# Designing a minibinder for a DUF5615 domain-containing protein

Target sequence: MTPRVILDENVSLRVADRLRALGYDVLAIVQHPARGMNDTAVFELVNDGPGVLITRDAHFTNPVRFPVDKTAGIIYLTHGNLRSLDEVRLVEQFLTAHPPETFKGRLVSLSPSGARIR

Starting binder: MSWIERIARILWAMLYYFSQAEDEARRKAEQSRDPEEARRYARREERARAMIRLLLAIILALERRSQ

Predicted structure:
Amino acid sequence: MTPRVILDENVSLRVADRLRALGYDVLAIVQHPARGMNDTAVFELVNDGPGVLITRDAHFTNPVRFPVDKTAGIIYLTHGNLRSLDEVRLVEQFLTAHPPETFKGRLVSLSPSGARIR
Amino acid sequence: MSWIERIARILWAMLYYFSQAEDEARRKAEQSRDPEEARRYARREERARAMIRLLLAIILALERRSQ
Repeated sequence: MTPRVILDENVSLRVADRLRALGYDVLAIVQHPARGMNDTAVFELVNDGPGVLITRDAHFTNPVRFPVDKTAGIIYLTHGNLRSLDEVRLVEQFLTAHPPETFKGRLVSLSPSGARIR
Repeated sequence: MSWIERIARILWAMLYYFSQAEDEARRKAEQSRDPEEARRYARREERARAMIRLLLAIILALERRSQ
């Protein structure tokens, strides 16, 4: 089963569009009605499904506040000022190479230089 | 507007309110130099977080029923 993918507000909506075209169930929290949720609310949504969170926000890598073990995974994008199309490629390439079951409950650090699954 | 939609709008507004309240209480607990004051803000933070969890559970249940 493919988990729902949740994108925090700092991830390009082009990522959402591309993942939806690939058949993923995507929720981007910049879109109504999720706008205004804080990190706690976003994490509870991710934990409920469980879902995969894709985020540029380092706060979600805090294991005390945001334990990953019951999520479908947290993908932390560590890239710098990439253009949105390059961000799309990065995310698509990772998900194509790593089926969600391989990183379920784990924290992934993802950048153009590579991925680390912890 | 349907009754369910009106309820959902209220629940989302409450979720936003408690999201802001949780963040404010966390910030104040971190800024407090008095341990008793910090504990009072930490309790406010905990209560706001509990409300966020409850409200989200209700919102998601309503969304599933409307499917």

All structures and binding effects here are computed predictions, not measurements.

## Round 1

Q: What happens when the binder changes from L to F at position 56?

A: Predicted binding is reduced. Both side chains reach from the binder's second helix to target E44 and L45, but with F56, binder L60 loses touch with L45. The bulkier ring may crowd this patch. The starting binder remains the parent sequence.

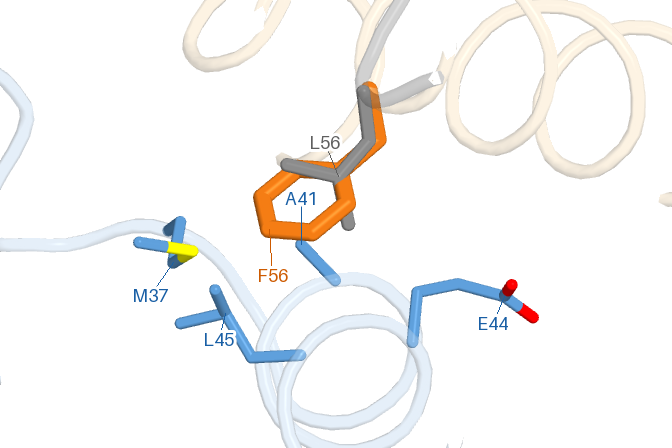
L to F at position 56 near target E44 and L45, with the old side chain gray, the new one orange and target residues blue. Throughout, dashed lines are the polar contacts of just the one model drawn; the description keeps to bonds found in a majority of the models.

## Round 2

Q: How does the binder fare with I to D at position 52, R to N at 53 and R to N at 64?

A: Predicted binding is greatly reduced, and the complex cannot be modelled reliably. In the parent sequence, I52 rests against target T40 and A41, while R53 and R64 form salt bridges with target E44 and D48. The swaps remove a hydrophobic side chain and two positive charges together, so their separate costs are unknown.

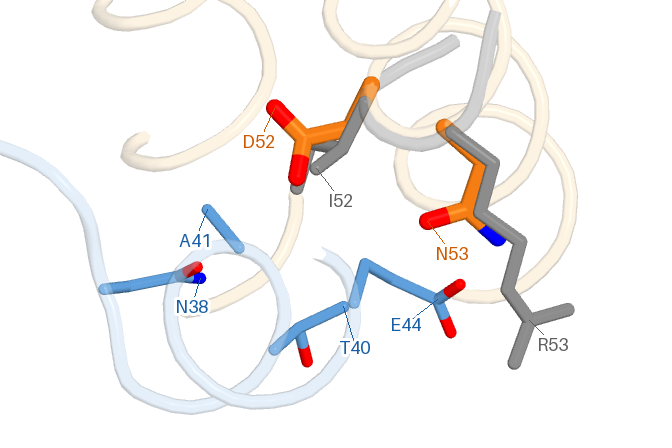
I to D at position 52 and R to N at 53, overlaid on the parent pose near target T40, A41 and E44.

## Round 3

Q: What does S to N at position 19 do?

A: It sharply reduces predicted binding, leaving no dependable pose. S19, on the binder's first helix, hydrogen-bonds to both the side chain and backbone of target N38. Asparagine can also form hydrogen bonds, but is probably too large for this close fit.

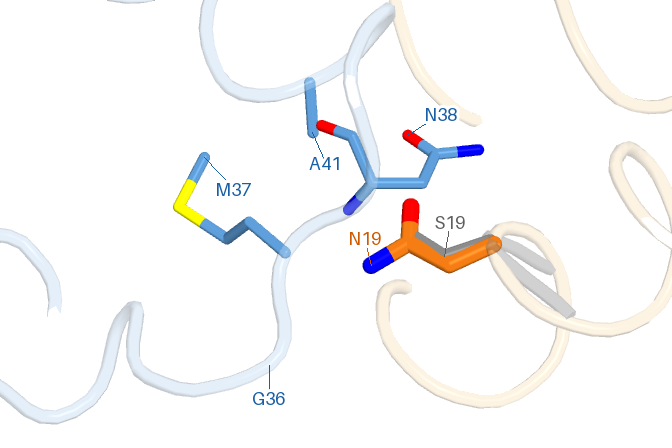
S to N at position 19 beside target M37 and N38.

## Round 4

Q: What follows from E to A at position 22?

A: Predicted binding is strongly reduced, and the binder's placement becomes uncertain. Binder E22 hydrogen-bonds to target N38 and T40, where a loop meets a helix. Alanine's methyl group cannot supply those bonds, which likely help anchor the binder.

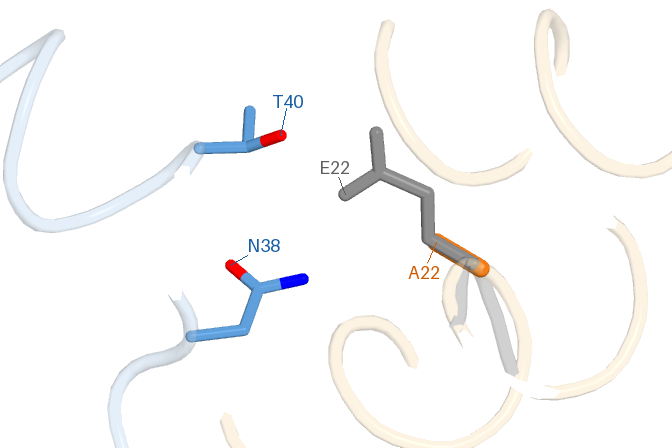
E to A at position 22, overlaid on the parent pose beside target N38 and T40.

## Round 5

Q: What comes of L to M at position 15, S to N at 19 and L to D at 56?

A: The result is a large reduction in predicted binding, with no trustworthy pose. Binder L15 normally touches target M37, and D56 would bring a negative charge near target E44. The swap at 19 is already damaging alone, so little can be learned about the other two.

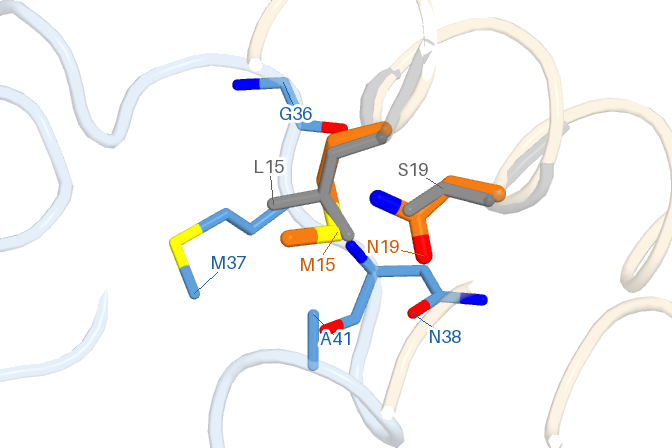
S to N at position 19 and L to M at 15, overlaid on the parent pose near target M37 and N38.

## Round 6

Q: What is the effect of L to E at position 56?

A: Predicted binding is much reduced, and no convincing pose emerges. Binder L56 offers a nonpolar surface to target E44 and L45, whereas glutamate would likely repel the first and suit the second poorly. Together with round 1, this suggests that both shape and hydrophobicity matter here.

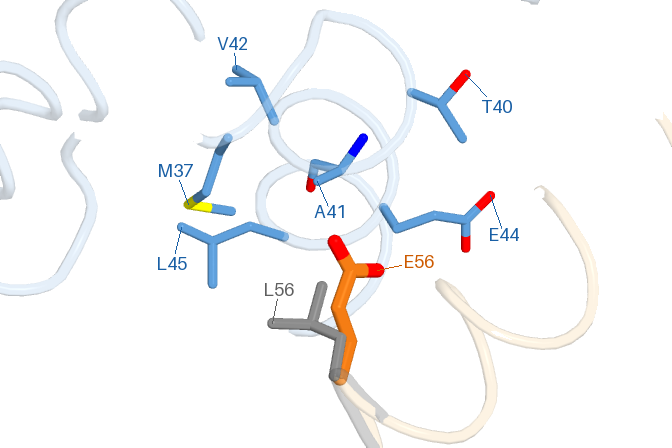
L to E at position 56, overlaid on the parent pose near target A41, E44 and L45.

## Round 7

Q: How does W to F at position 12 turn out?

A: Predicted binding is improved. Binder W12 lies against target P33, A34 and M37; F12 keeps the first two and touches H32 in place of M37. Binder S19 also gains contact with target M37, and binder L56 with target A41. The smaller ring may let both helices settle more snugly. This variant becomes the parent sequence.

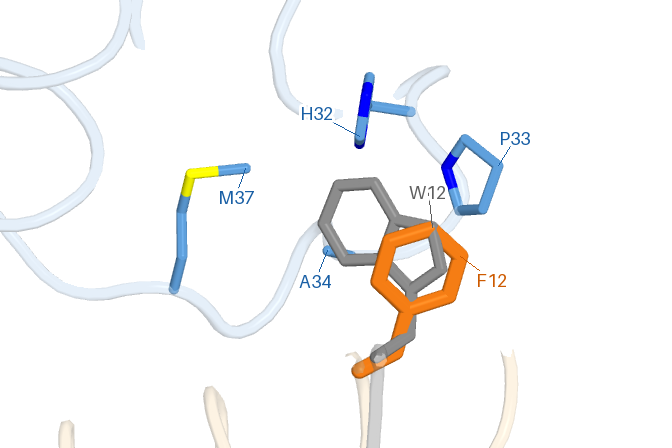
W to F at position 12 beside target H32, P33, A34 and M37.

## Round 8

Q: What happens with Y to R at position 16, L to K at 60 and R to M at 65?

A: Together they improve predicted binding. Binder R16 touches target G36, as the tyrosine did. Binder K60 gives up leucine's contact with target L45 but forms a salt bridge with target D48, while binder R64 loses its own bridge to D48. Binder position 65 has no lasting target contact before or after.

Lysine's charge plausibly suits this acidic spot, but no single swap can be credited. All three join F12 in the parent sequence.

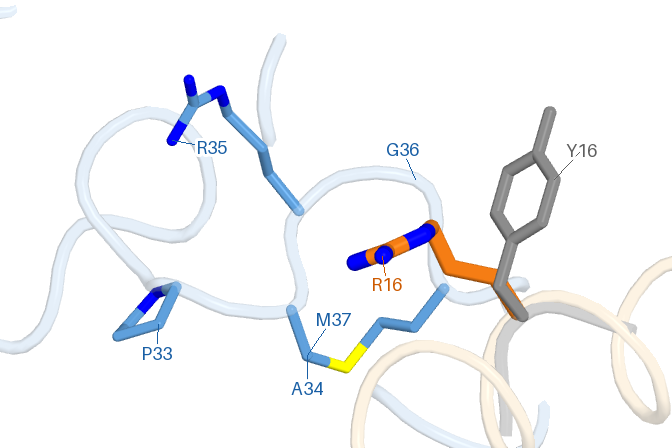
Y to R at position 16 beside the target loop from P33 to M37.

## Round 9

Q: What does R to I at position 9 do?

A: Predicted binding is essentially unchanged. Neither side chain makes sustained contact with the target, which probably explains why the lost charge matters little. The parent sequence keeps R9.

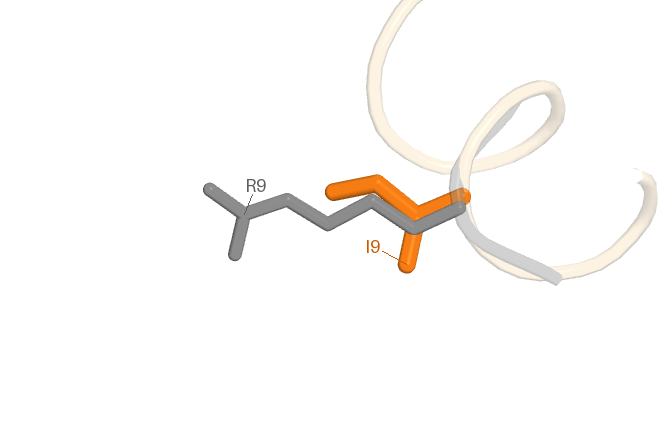
R to I at position 9, with no target residue close enough to draw.

## Round 10

Q: How does the binder respond to S to Y at position 19, R to N at 49 and I to Q at 52?

A: Predicted binding is heavily reduced, with no reliable pose. Tyrosine puts a large ring where binder S19 nestles against target M37 and N38, so crowding is plausible, as in round 3. The other swaps alter binder side chains that touch target T40 and may add to the loss.

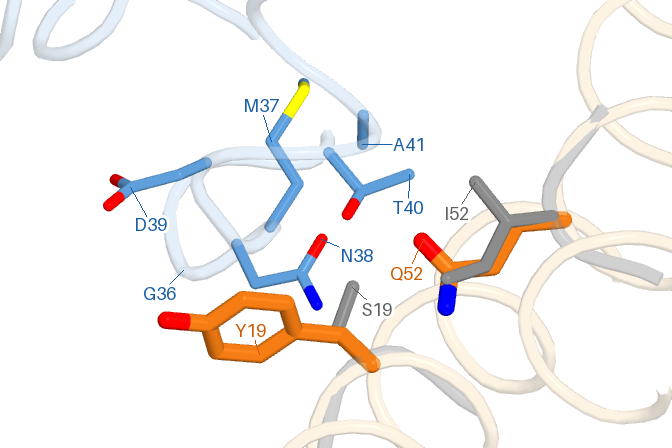
S to Y at position 19 and I to Q at 52, overlaid on the parent pose near target N38, T40 and A41.

## Round 11

Q: What follows from R to K at position 16, E to I at 22 and L to F at 56?

A: A steep reduction in predicted binding follows, and the pose is unresolved. Binder K16 preserves the charge beside target G36, but isoleucine cannot replace E22's hydrogen bonds to target N38 and T40. That loss and the ring at 56 echo rounds 4 and 1, so either or both may contribute.

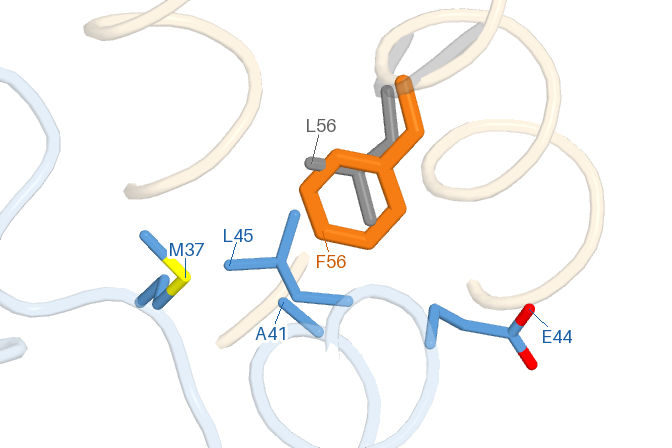
L to F at position 56, overlaid on the parent pose near target A41, E44 and L45.

## Round 12

Q: What is the effect of E to M at position 63?

A: Predicted binding is greatly reduced. Neither residue steadily touches the target, yet other contacts change. Binder K60 trades its salt bridge with target D48 for contact with target L45 and hydrogen bonds to the backbone of target E44 and N47. Binder R49 leaves target T40. Binder E63 may help orient K60, but the contacts do not clearly explain so large a loss.

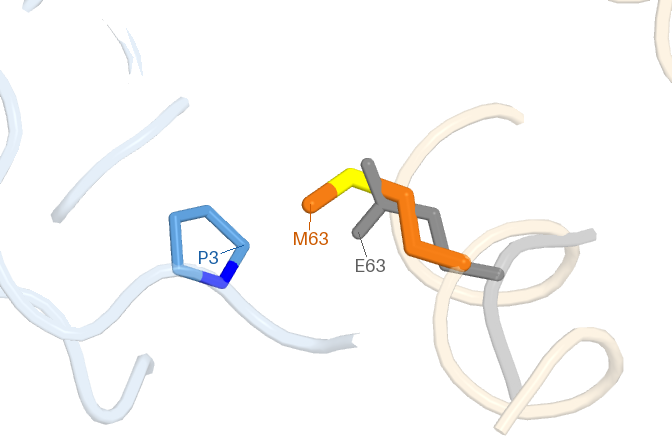
E to M at position 63 near target P3, with the old binder overlaid on the new pose.

## Round 13

Q: What comes of D to S at position 23?

A: The swap strongly reduces predicted binding. Binder S23 still hydrogen-bonds to target N38 but lacks aspartate's close packing there. Binder S19 loses one hydrogen bond to N38, and binder I52 and L56 lose contact with target T40 and A41 respectively, although binder R26 gains a hydrogen bond to T40. Aspartate's size and charge may support the wider network.

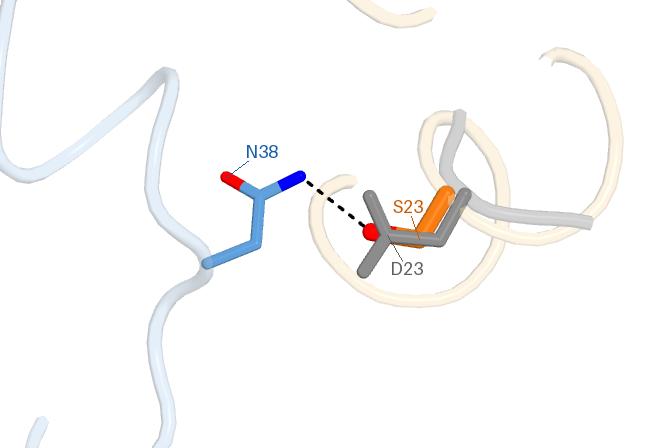
D to S at position 23 beside target N38.

## Round 14

Q: What happens with F to R at position 12, D to Y at 23 and R to K at 26?

A: Predicted binding is much reduced, and the binder cannot be placed with confidence. Arginine brings charge to the nonpolar contact with target P33 and A34, and tyrosine adds bulk beside target N38. Binder K26, like R26, would put a positive charge near target R65. The three effects cannot be separated.

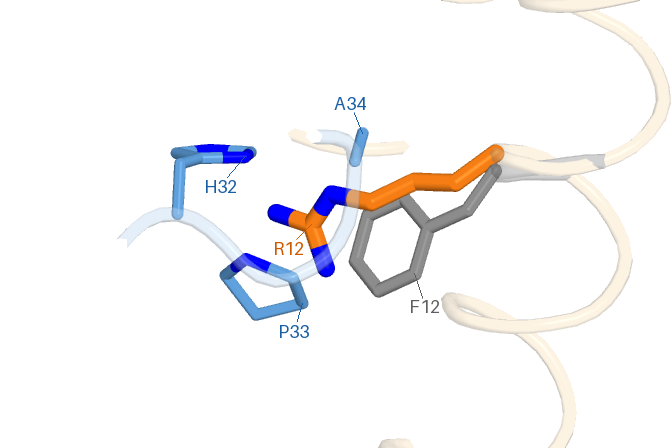
F to R at position 12, overlaid on the parent pose beside target H32, P33 and A34.

## Round 15

Q: How does the binder fare with F to L at position 12, D to T at 23 and L to R at 56?

A: Predicted binding is sharply reduced, without a credible pose. The binder loses its ring against target P33 and A34, its carboxylate at target N38, and its leucine against target A41 and E44. Although arginine could in principle pair with E44, any such benefit does not rescue this combination.

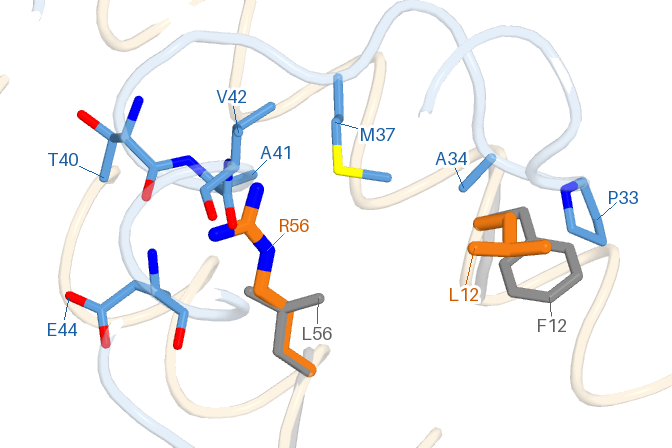
F to L at position 12 and L to R at 56, overlaid on the parent pose near target P33, A34, A41 and E44.

## Round 16

Q: What does F to Q at position 12 do?

A: It reduces predicted binding. Binder Q12 touches target P33 and A34, just as F12 does, so the explanation likely lies in contact quality: a flexible, polar amide covers these nonpolar residues less well than a flat ring.

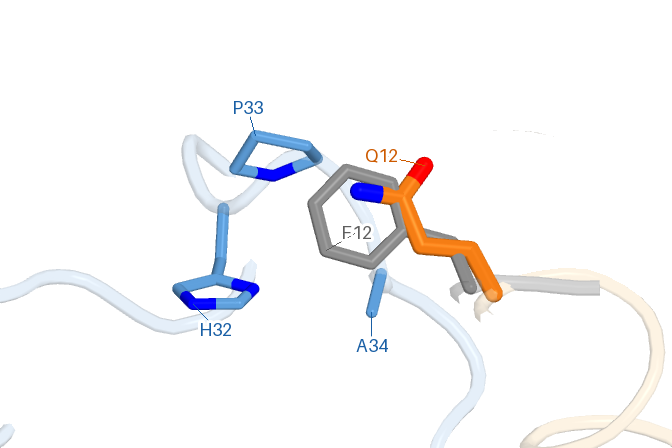
F to Q at position 12 beside target H32, P33 and A34.

## Round 17

Q: What follows from F to Y at position 12, R to Q at 16 and E to A at 22?

A: Predicted binding is greatly reduced, and the pose shifts. Binder Y12 reaches target M37 and L45 as well as P33 and A34, while binder Q16 leaves target G36 for M37 and N38. Binder L15 and S19 lose contact with M37, and binder A22 has no steady partner. The new contacts apparently fail to compensate. Losing E22's hydrogen bonds is a likely contributor, given round 4.

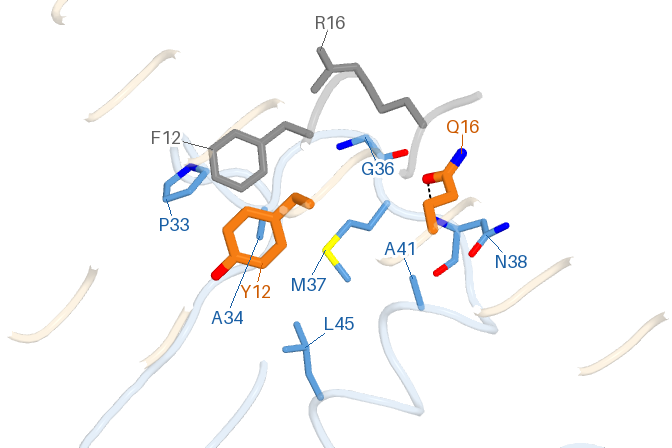
F to Y at position 12 and R to Q at 16 near target P33, A34, M37 and N38.

## What this target wants from a binder

The best design comes from round 8, with predicted binding greatly improved over the start and a confidently modelled interface. It carries W to F at position 12, Y to R at 16, L to K at 60 and R to M at 65.

Final sequence: MSWIERIARILFAMLRYFSQAEDEARRKAEQSRDPEEARRYARREERARAMIRLLLAIIKALERMSQ

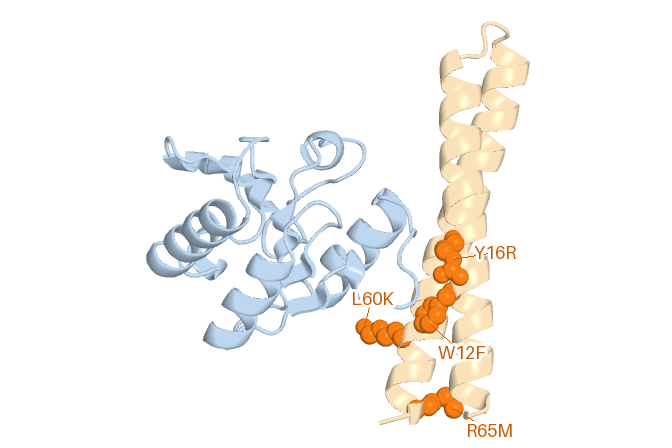
The final complex, with the target pale blue, the binder pale orange and side chains that differ from the start as orange spheres.

On the binder's first helix, the predictions favor a polar network around target N38: a small serine at 19, a glutamate at 22 that also reaches target T40, and an aspartate at 23. Against target P33 and A34, they prefer phenylalanine at 12 to the larger tryptophan or polar glutamine. Binder L15 and R16 cover target M37 and G36, though neither is tested alone.

On the second helix, they favor leucine at 56 against target A41 and E44. The best design also holds I52 against target T40 and A41, and pairs positive R53 and K60 with target E44 and D48, though those positions change only in combinations.

The predictions argue against enlarging binder S19, stripping the carboxylate from 22 or 23, putting a ring or an acid at 56, and replacing E63 with methionine, even though it makes no steady target contact.